# Reshaping a helical minibinder for Ycf3

This site on the photosystem I assembly protein Ycf3 poses a mixed chemical problem. A binder has to cover a stretch of aliphatic and aromatic side chains while accommodating nearby acidic groups, which are costly to remove from water.

Target sequence: MPRSQKNDNFIDKTFTVVADIILKVLPTTVREKAAFSYYRDGMSAQAEGEYAEALQNYYEAMRLEIDPYDRSYILYNIGLIHTSNGEHGKALEYYYQAIERNPSLPQALNNIAVIYHYRGEQAIEEGNIATSEILFNQAASYWKQAIRLAPNSYIEAQNWLKITGRIEDNINL

Starting 68-residue binder: DDDELDFLFDMLRFRFRRAGLSEESLDEIADAFYDIAENSDDDEEFIEELAKALEDFLEDFLEELEEQ

All structures and outcomes here were computed, and none was measured in an experiment.

At the start, binder helix 1 ran from target F10 and I11 to the acidic E65 and D70, while helix 3 followed the largely hydrophobic stretch from target F10 to P27. Each design was made from the running best and compared with it.

## Design 1: M11V, A19M, I47T and E55N

Together, M11V, A19M, I47T and E55N were predicted to weaken binding greatly and were discarded. Binder M11 had nestled against target F15, M43 and Y73, A19 against L26, and I47 against T14 and V17, while E55 paired with target K24. No reliable complex emerged, so lost packing and charge pairing are only plausible causes.

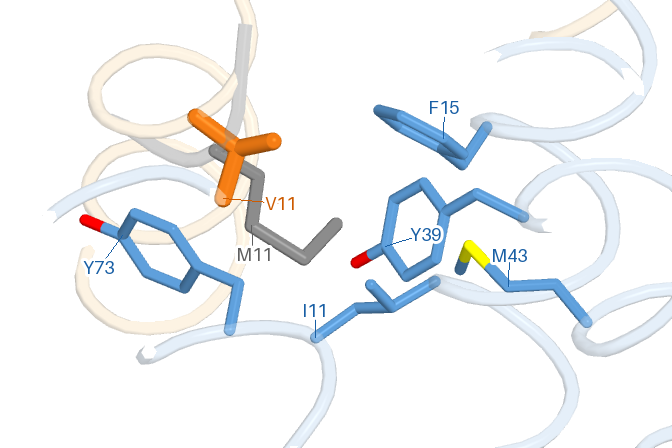
M11V, with the old side chain gray, the new one orange, and target residues including F15, M43 and Y73 blue. Here and below, any dashes link polar atoms that lie close in one sampled model; the description keeps to bonds found in a majority of the models.

## Design 2: E4Y

E4Y was expected to make little difference and was not kept. Like glutamate, tyrosine at this early helix 1 position touched target F10 and I11, though it lost N7. The aromatic ring apparently offered no net advantage.

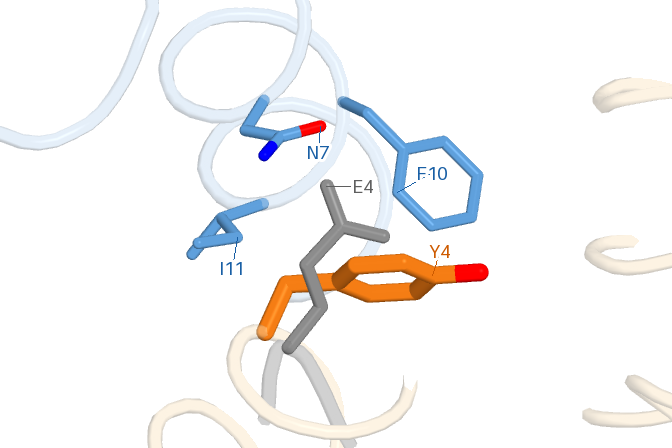
E4Y beside target N7, F10 and I11.

## Design 3: D3T

The predicted effect of D3T was neutral, so aspartate stayed. Threonine gave up the hydrogen bond to target S153 and only grazed that loop residue, suggesting that the bond contributed little.

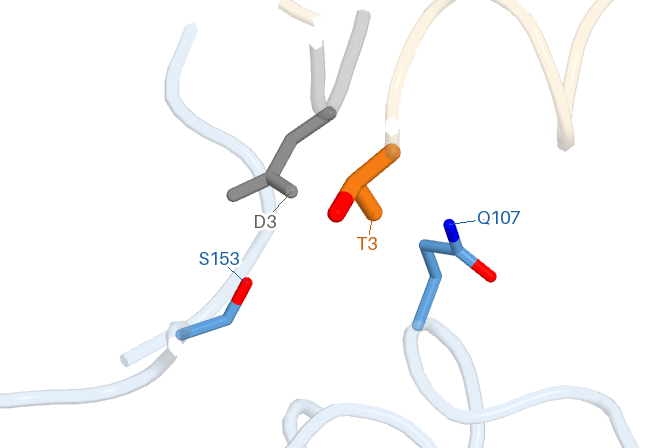
D3T near target Q107 and S153.

## Design 4: R15L and E59A

R15L with E59A was expected to hurt badly, and both were dropped. Binder R15 had lain against target I22 and F36 and formed salt bridges with E65 and D70, while binder E59 touched target V25. The variant could not be placed confidently, and neither replacement could be blamed alone.

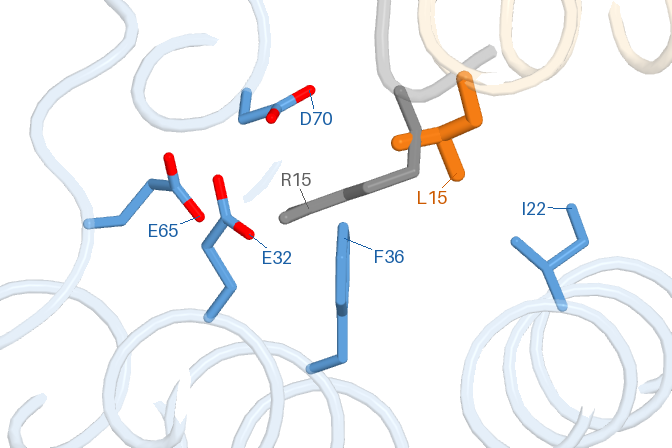
R15L among target I22, F36, E65 and D70.

## Design 5: A19I and E59D

Pairing A19I with E59D had a strongly negative predicted effect, leaving the start as the running best. The original residues had touched target L26 and V25, respectively. Bulky isoleucine may have crowded the target's L26 loop, but there was no dependable structure to check.

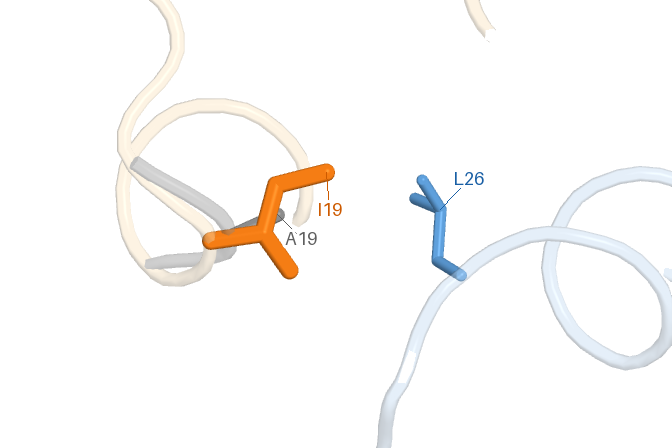
A19I next to target L26.

## Design 6: F14G, R15Q, D43N and L62V

F14G, R15Q, D43N and L62V were together predicted to strengthen binding greatly, and this became the running best. In helix 1, G14 largely withdrew from target Y69, while Q15 kept target I22 and F36 but lost arginine's salt bridges. In helix 3, N43 still met target F10, and V62 retained only V25, with binder F61 now reaching target L26.

These mostly reduced contacts did not explain the gain, and no single replacement can claim it. Perhaps a neutral, polar residue suited position 15 because binder R18 already served the acidic patch.

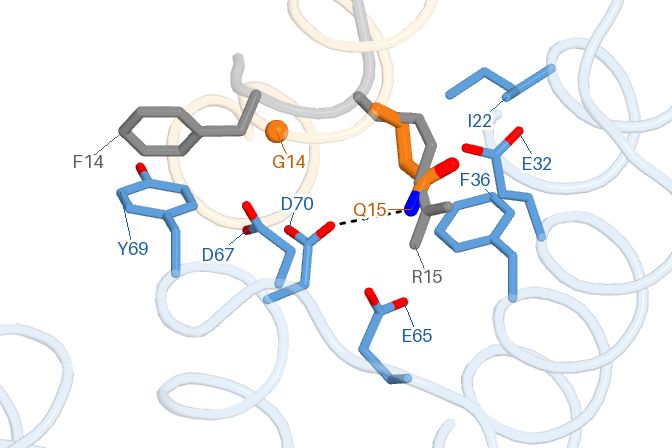
R15Q and F14G with target I22, F36, E65, Y69 and D70.

## Design 7: E4D

E4D left predicted binding about the same and was not adopted. Glutamate touched target I11 in the running best, and the shorter aspartate touched F10 as well. Position 4 again looked tolerant.

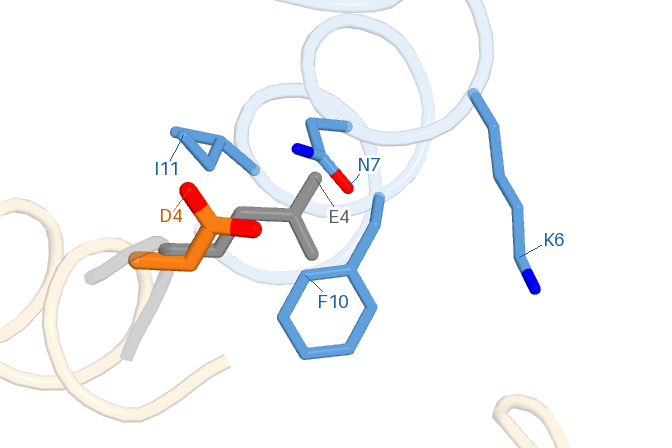
E4D near target K6, N7, F10 and I11.

## Design 8: F16Y and L54K

F16Y plus L54K was predicted to weaken binding sharply and was set aside. Binder F16 had rested on target I22 and L26, and binder L54 on target V18. Putting a hydroxyl and a charge into these greasy surroundings was probably costly, although the variant's placement remained uncertain.

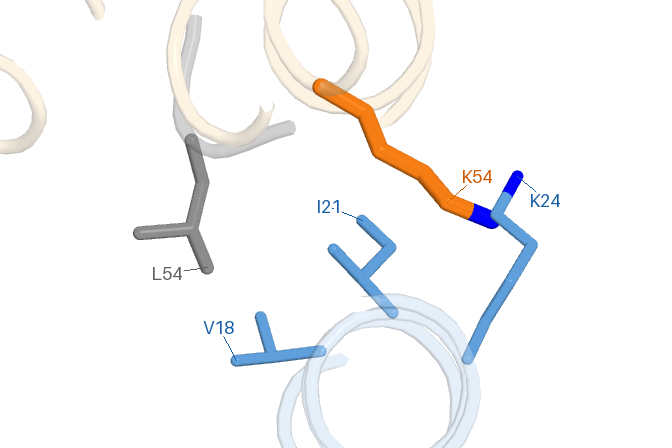
L54K laid onto the earlier design's pose, with target V18, I21 and K24.

## Design 9: F16L

F16L was expected to hurt, so phenylalanine remained. Leucine held on to target I22 but no longer reached L26. New helix 3 contacts with target I21 and I22 apparently did not make up for the missing ring.

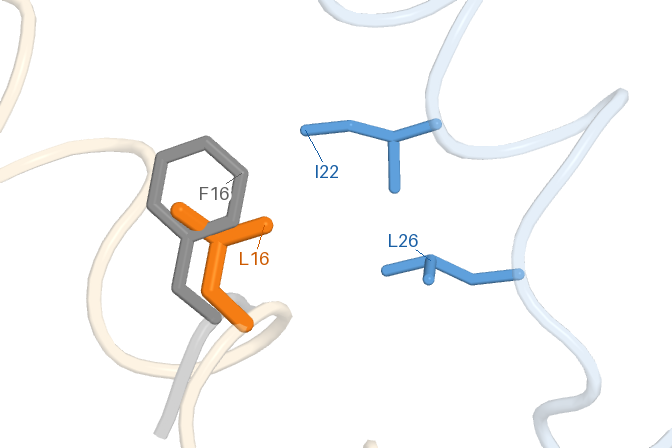
F16L beside target I22 and L26.

## Design 10: L58I and E59I

The predicted effect of L58I with E59I was strongly negative, and neither was retained. Binder I58 still met target V25 and L26, but I59 had no stable partner. Binder F61 lost target L26, and V62 shifted from target V25 to P27. Adjacent beta-branched residues, which fit helices less comfortably, may have disturbed this end of helix 3.

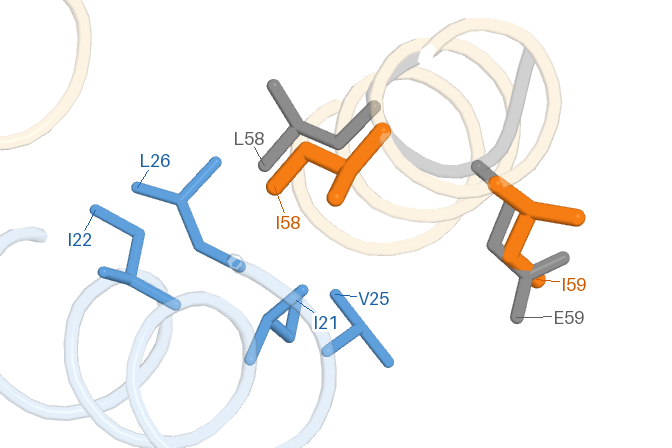
L58I and E59I with target I21, I22, V25 and L26.

## Design 11: R18K

R18K was predicted to strengthen binding and was carried forward. Lysine preserved the salt bridges to target E65 and D70, gave up the one to D67, and leaned against E32. Its compact charged tip may have fitted this acidic cluster better than arginine's broad one.

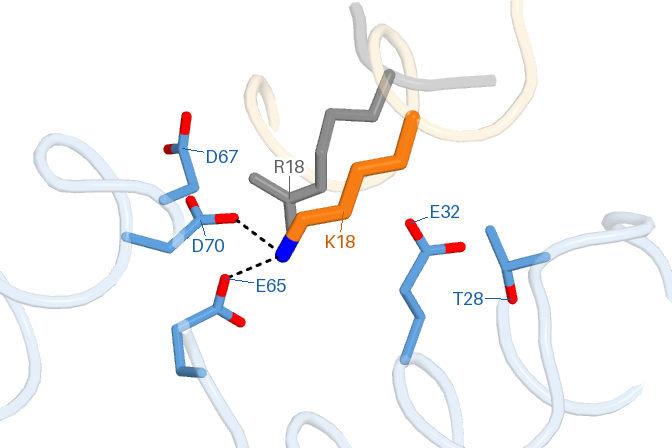
R18K among target E32, E65, D67 and D70.

## Design 12: L58M

L58M had a negative predicted effect, so leucine stayed. Methionine kept target V25 and L26 and added I21 and I22, so the contacts alone did not explain the decline. Immobilizing a more flexible side chain may have cost more than it returned.

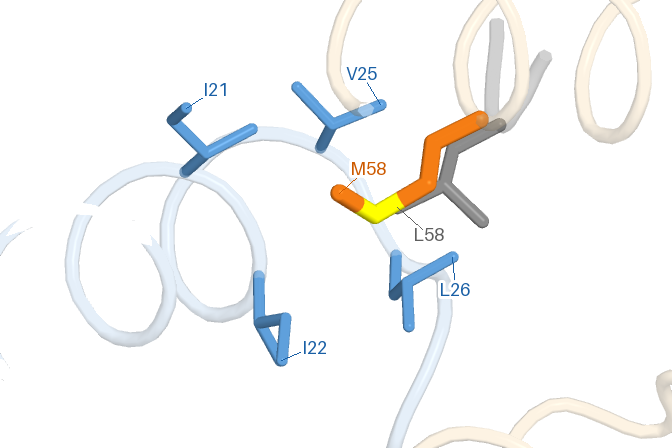
L58M facing target I21, I22, V25 and L26.

## Design 13: D3L, L12F, R13E and F16L

Combining D3L, L12F, R13E and F16L was expected to hurt, and the running best stood. Binder L3 traded the hydrogen bond with target S153 for contact with Y154. Binder F12 lost target F15, E13 lost target Y69, and L16 merely brushed target L26. F16L had been unfavorable alone, making it a likely contributor.

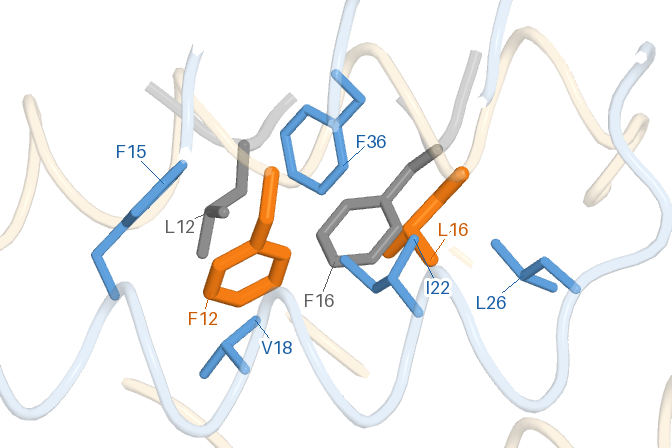
L12F and F16L with target F15, V18, I22 and L26.

## Design 14: Q15M

Q15M was predicted to weaken binding and was not kept. Methionine maintained contact with target I22 and F36 and also reached T28. With target acids nearby, glutamine's polar amide may have suited this boundary better than a nonpolar tip.

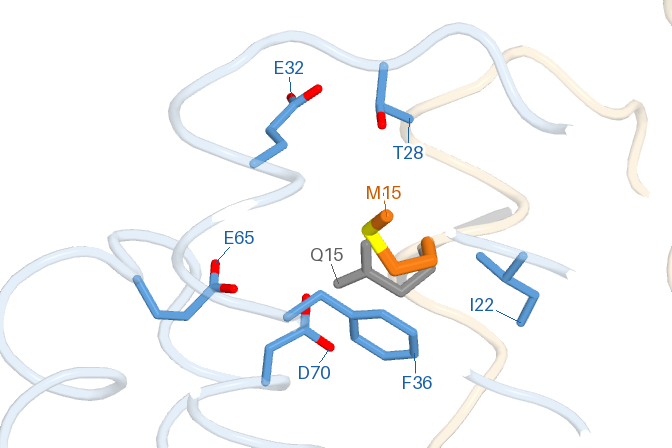
Q15M amid target I22, T28, F36, E65 and D70.

## Design 15: L8M and L50V

L8M with L50V was expected neither to help nor to hurt, and both leucines remained. Binder M8 covered target T14 and F15 as before, while the smaller V50 scarcely reached target V18. Contacts gained along helix 1 may have offset those lost along helix 3.

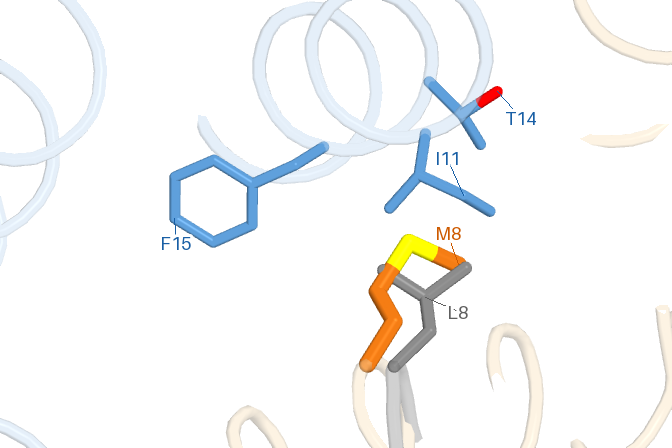
L8M beside target I11, T14 and F15.

## Design 16: F7L and A19G

F7L together with A19G was expected to help, and both entered the running best. Binder L7 kept target Y73, Y76 and Q107 and added I11. Alanine had rested on target L26, whereas G19 only skimmed the loop from L26 to T28. Smaller residues may have let helix 1 settle better, though their separate effects were untested.

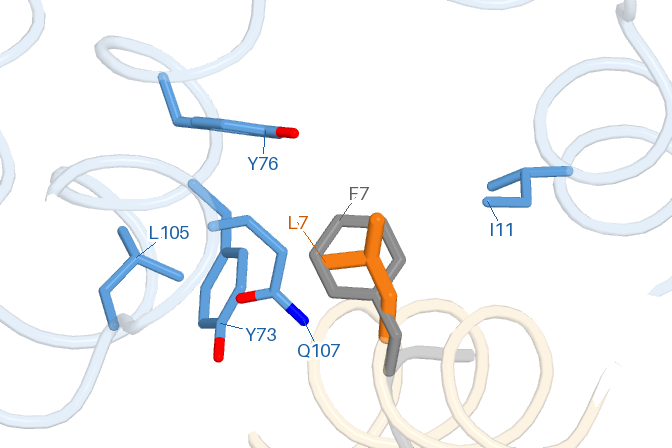
F7L among target I11, Y73, Y76 and Q107.

## Design 17: L7Y, L12F, F46Q and L58E

L7Y, L12F, F46Q and L58E were jointly predicted to weaken binding severely and were rejected. No trustworthy bound arrangement was found. The larger rings may have crowded target Y76 and F15, while the polar replacements probably sacrificed hydrophobic cover over target F10, V25 and L26.

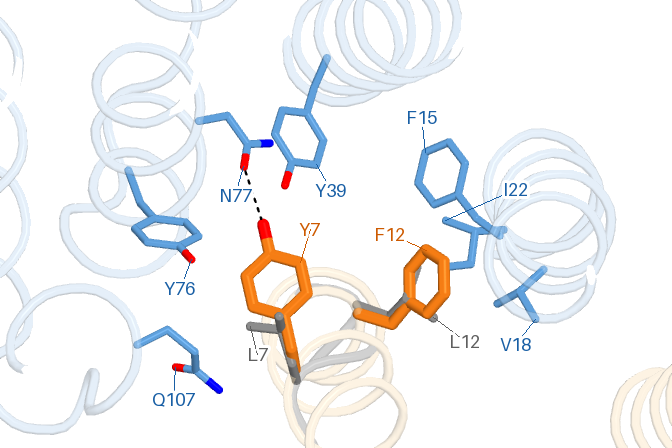
L12F and L7Y with target F15, V18, Y76 and Q107.

## The final sequence

Design 16 was the best overall, with predicted binding far stronger than at the start. It carried F7L, F14G, R15Q, R18K, A19G, D43N and L62V.

Final binder: DDDELDLLFDMLRGQFRKGGLSEESLDEIADAFYDIAENSDDNEEFIEELAKALEDFLEDFVEELEEQ

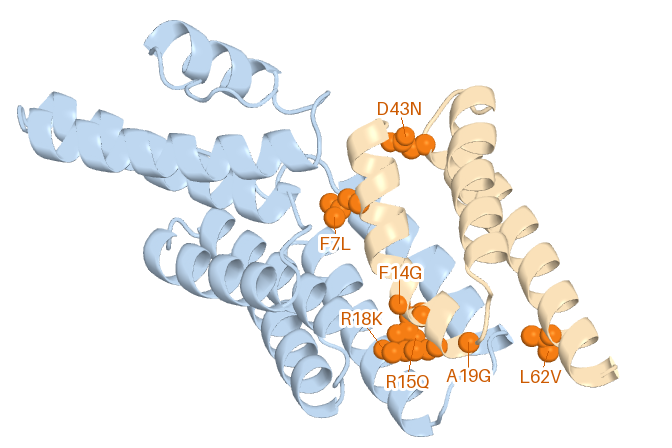
The final complex, with the target pale blue, the binder pale orange, and side chains that differ from the start as orange spheres.

## What Ycf3 wants from a binder

The predictions favored a hydrophobic face built from two helices. On helix 1, binder L7 and M11 met target Y73 and Y76, L8 and L12 covered target F15, and F16 met target I22, with phenylalanine preferred to leucine. On helix 3, binder F46, I47, L50, L54 and L58 followed the target from F10 to L26, with leucine preferred to methionine at position 58.

Near the target's acids, the predictions favored lysine over arginine at binder position 18 and polar glutamine over methionine at 15. Small residues at 14, 19 and 62 belonged to favorable combinations, although none was tested alone. Positions 3 and 4 were indifferent to the single replacements tried.

The predictions disfavored combinations that put charge at binder positions 54 or 58, phenylalanine at 12, bulk at 19, or isoleucines at both 58 and 59. Nor did they reward extra contact for its own sake: methionine at 15 or 58 touched more of the target, yet was predicted to weaken binding.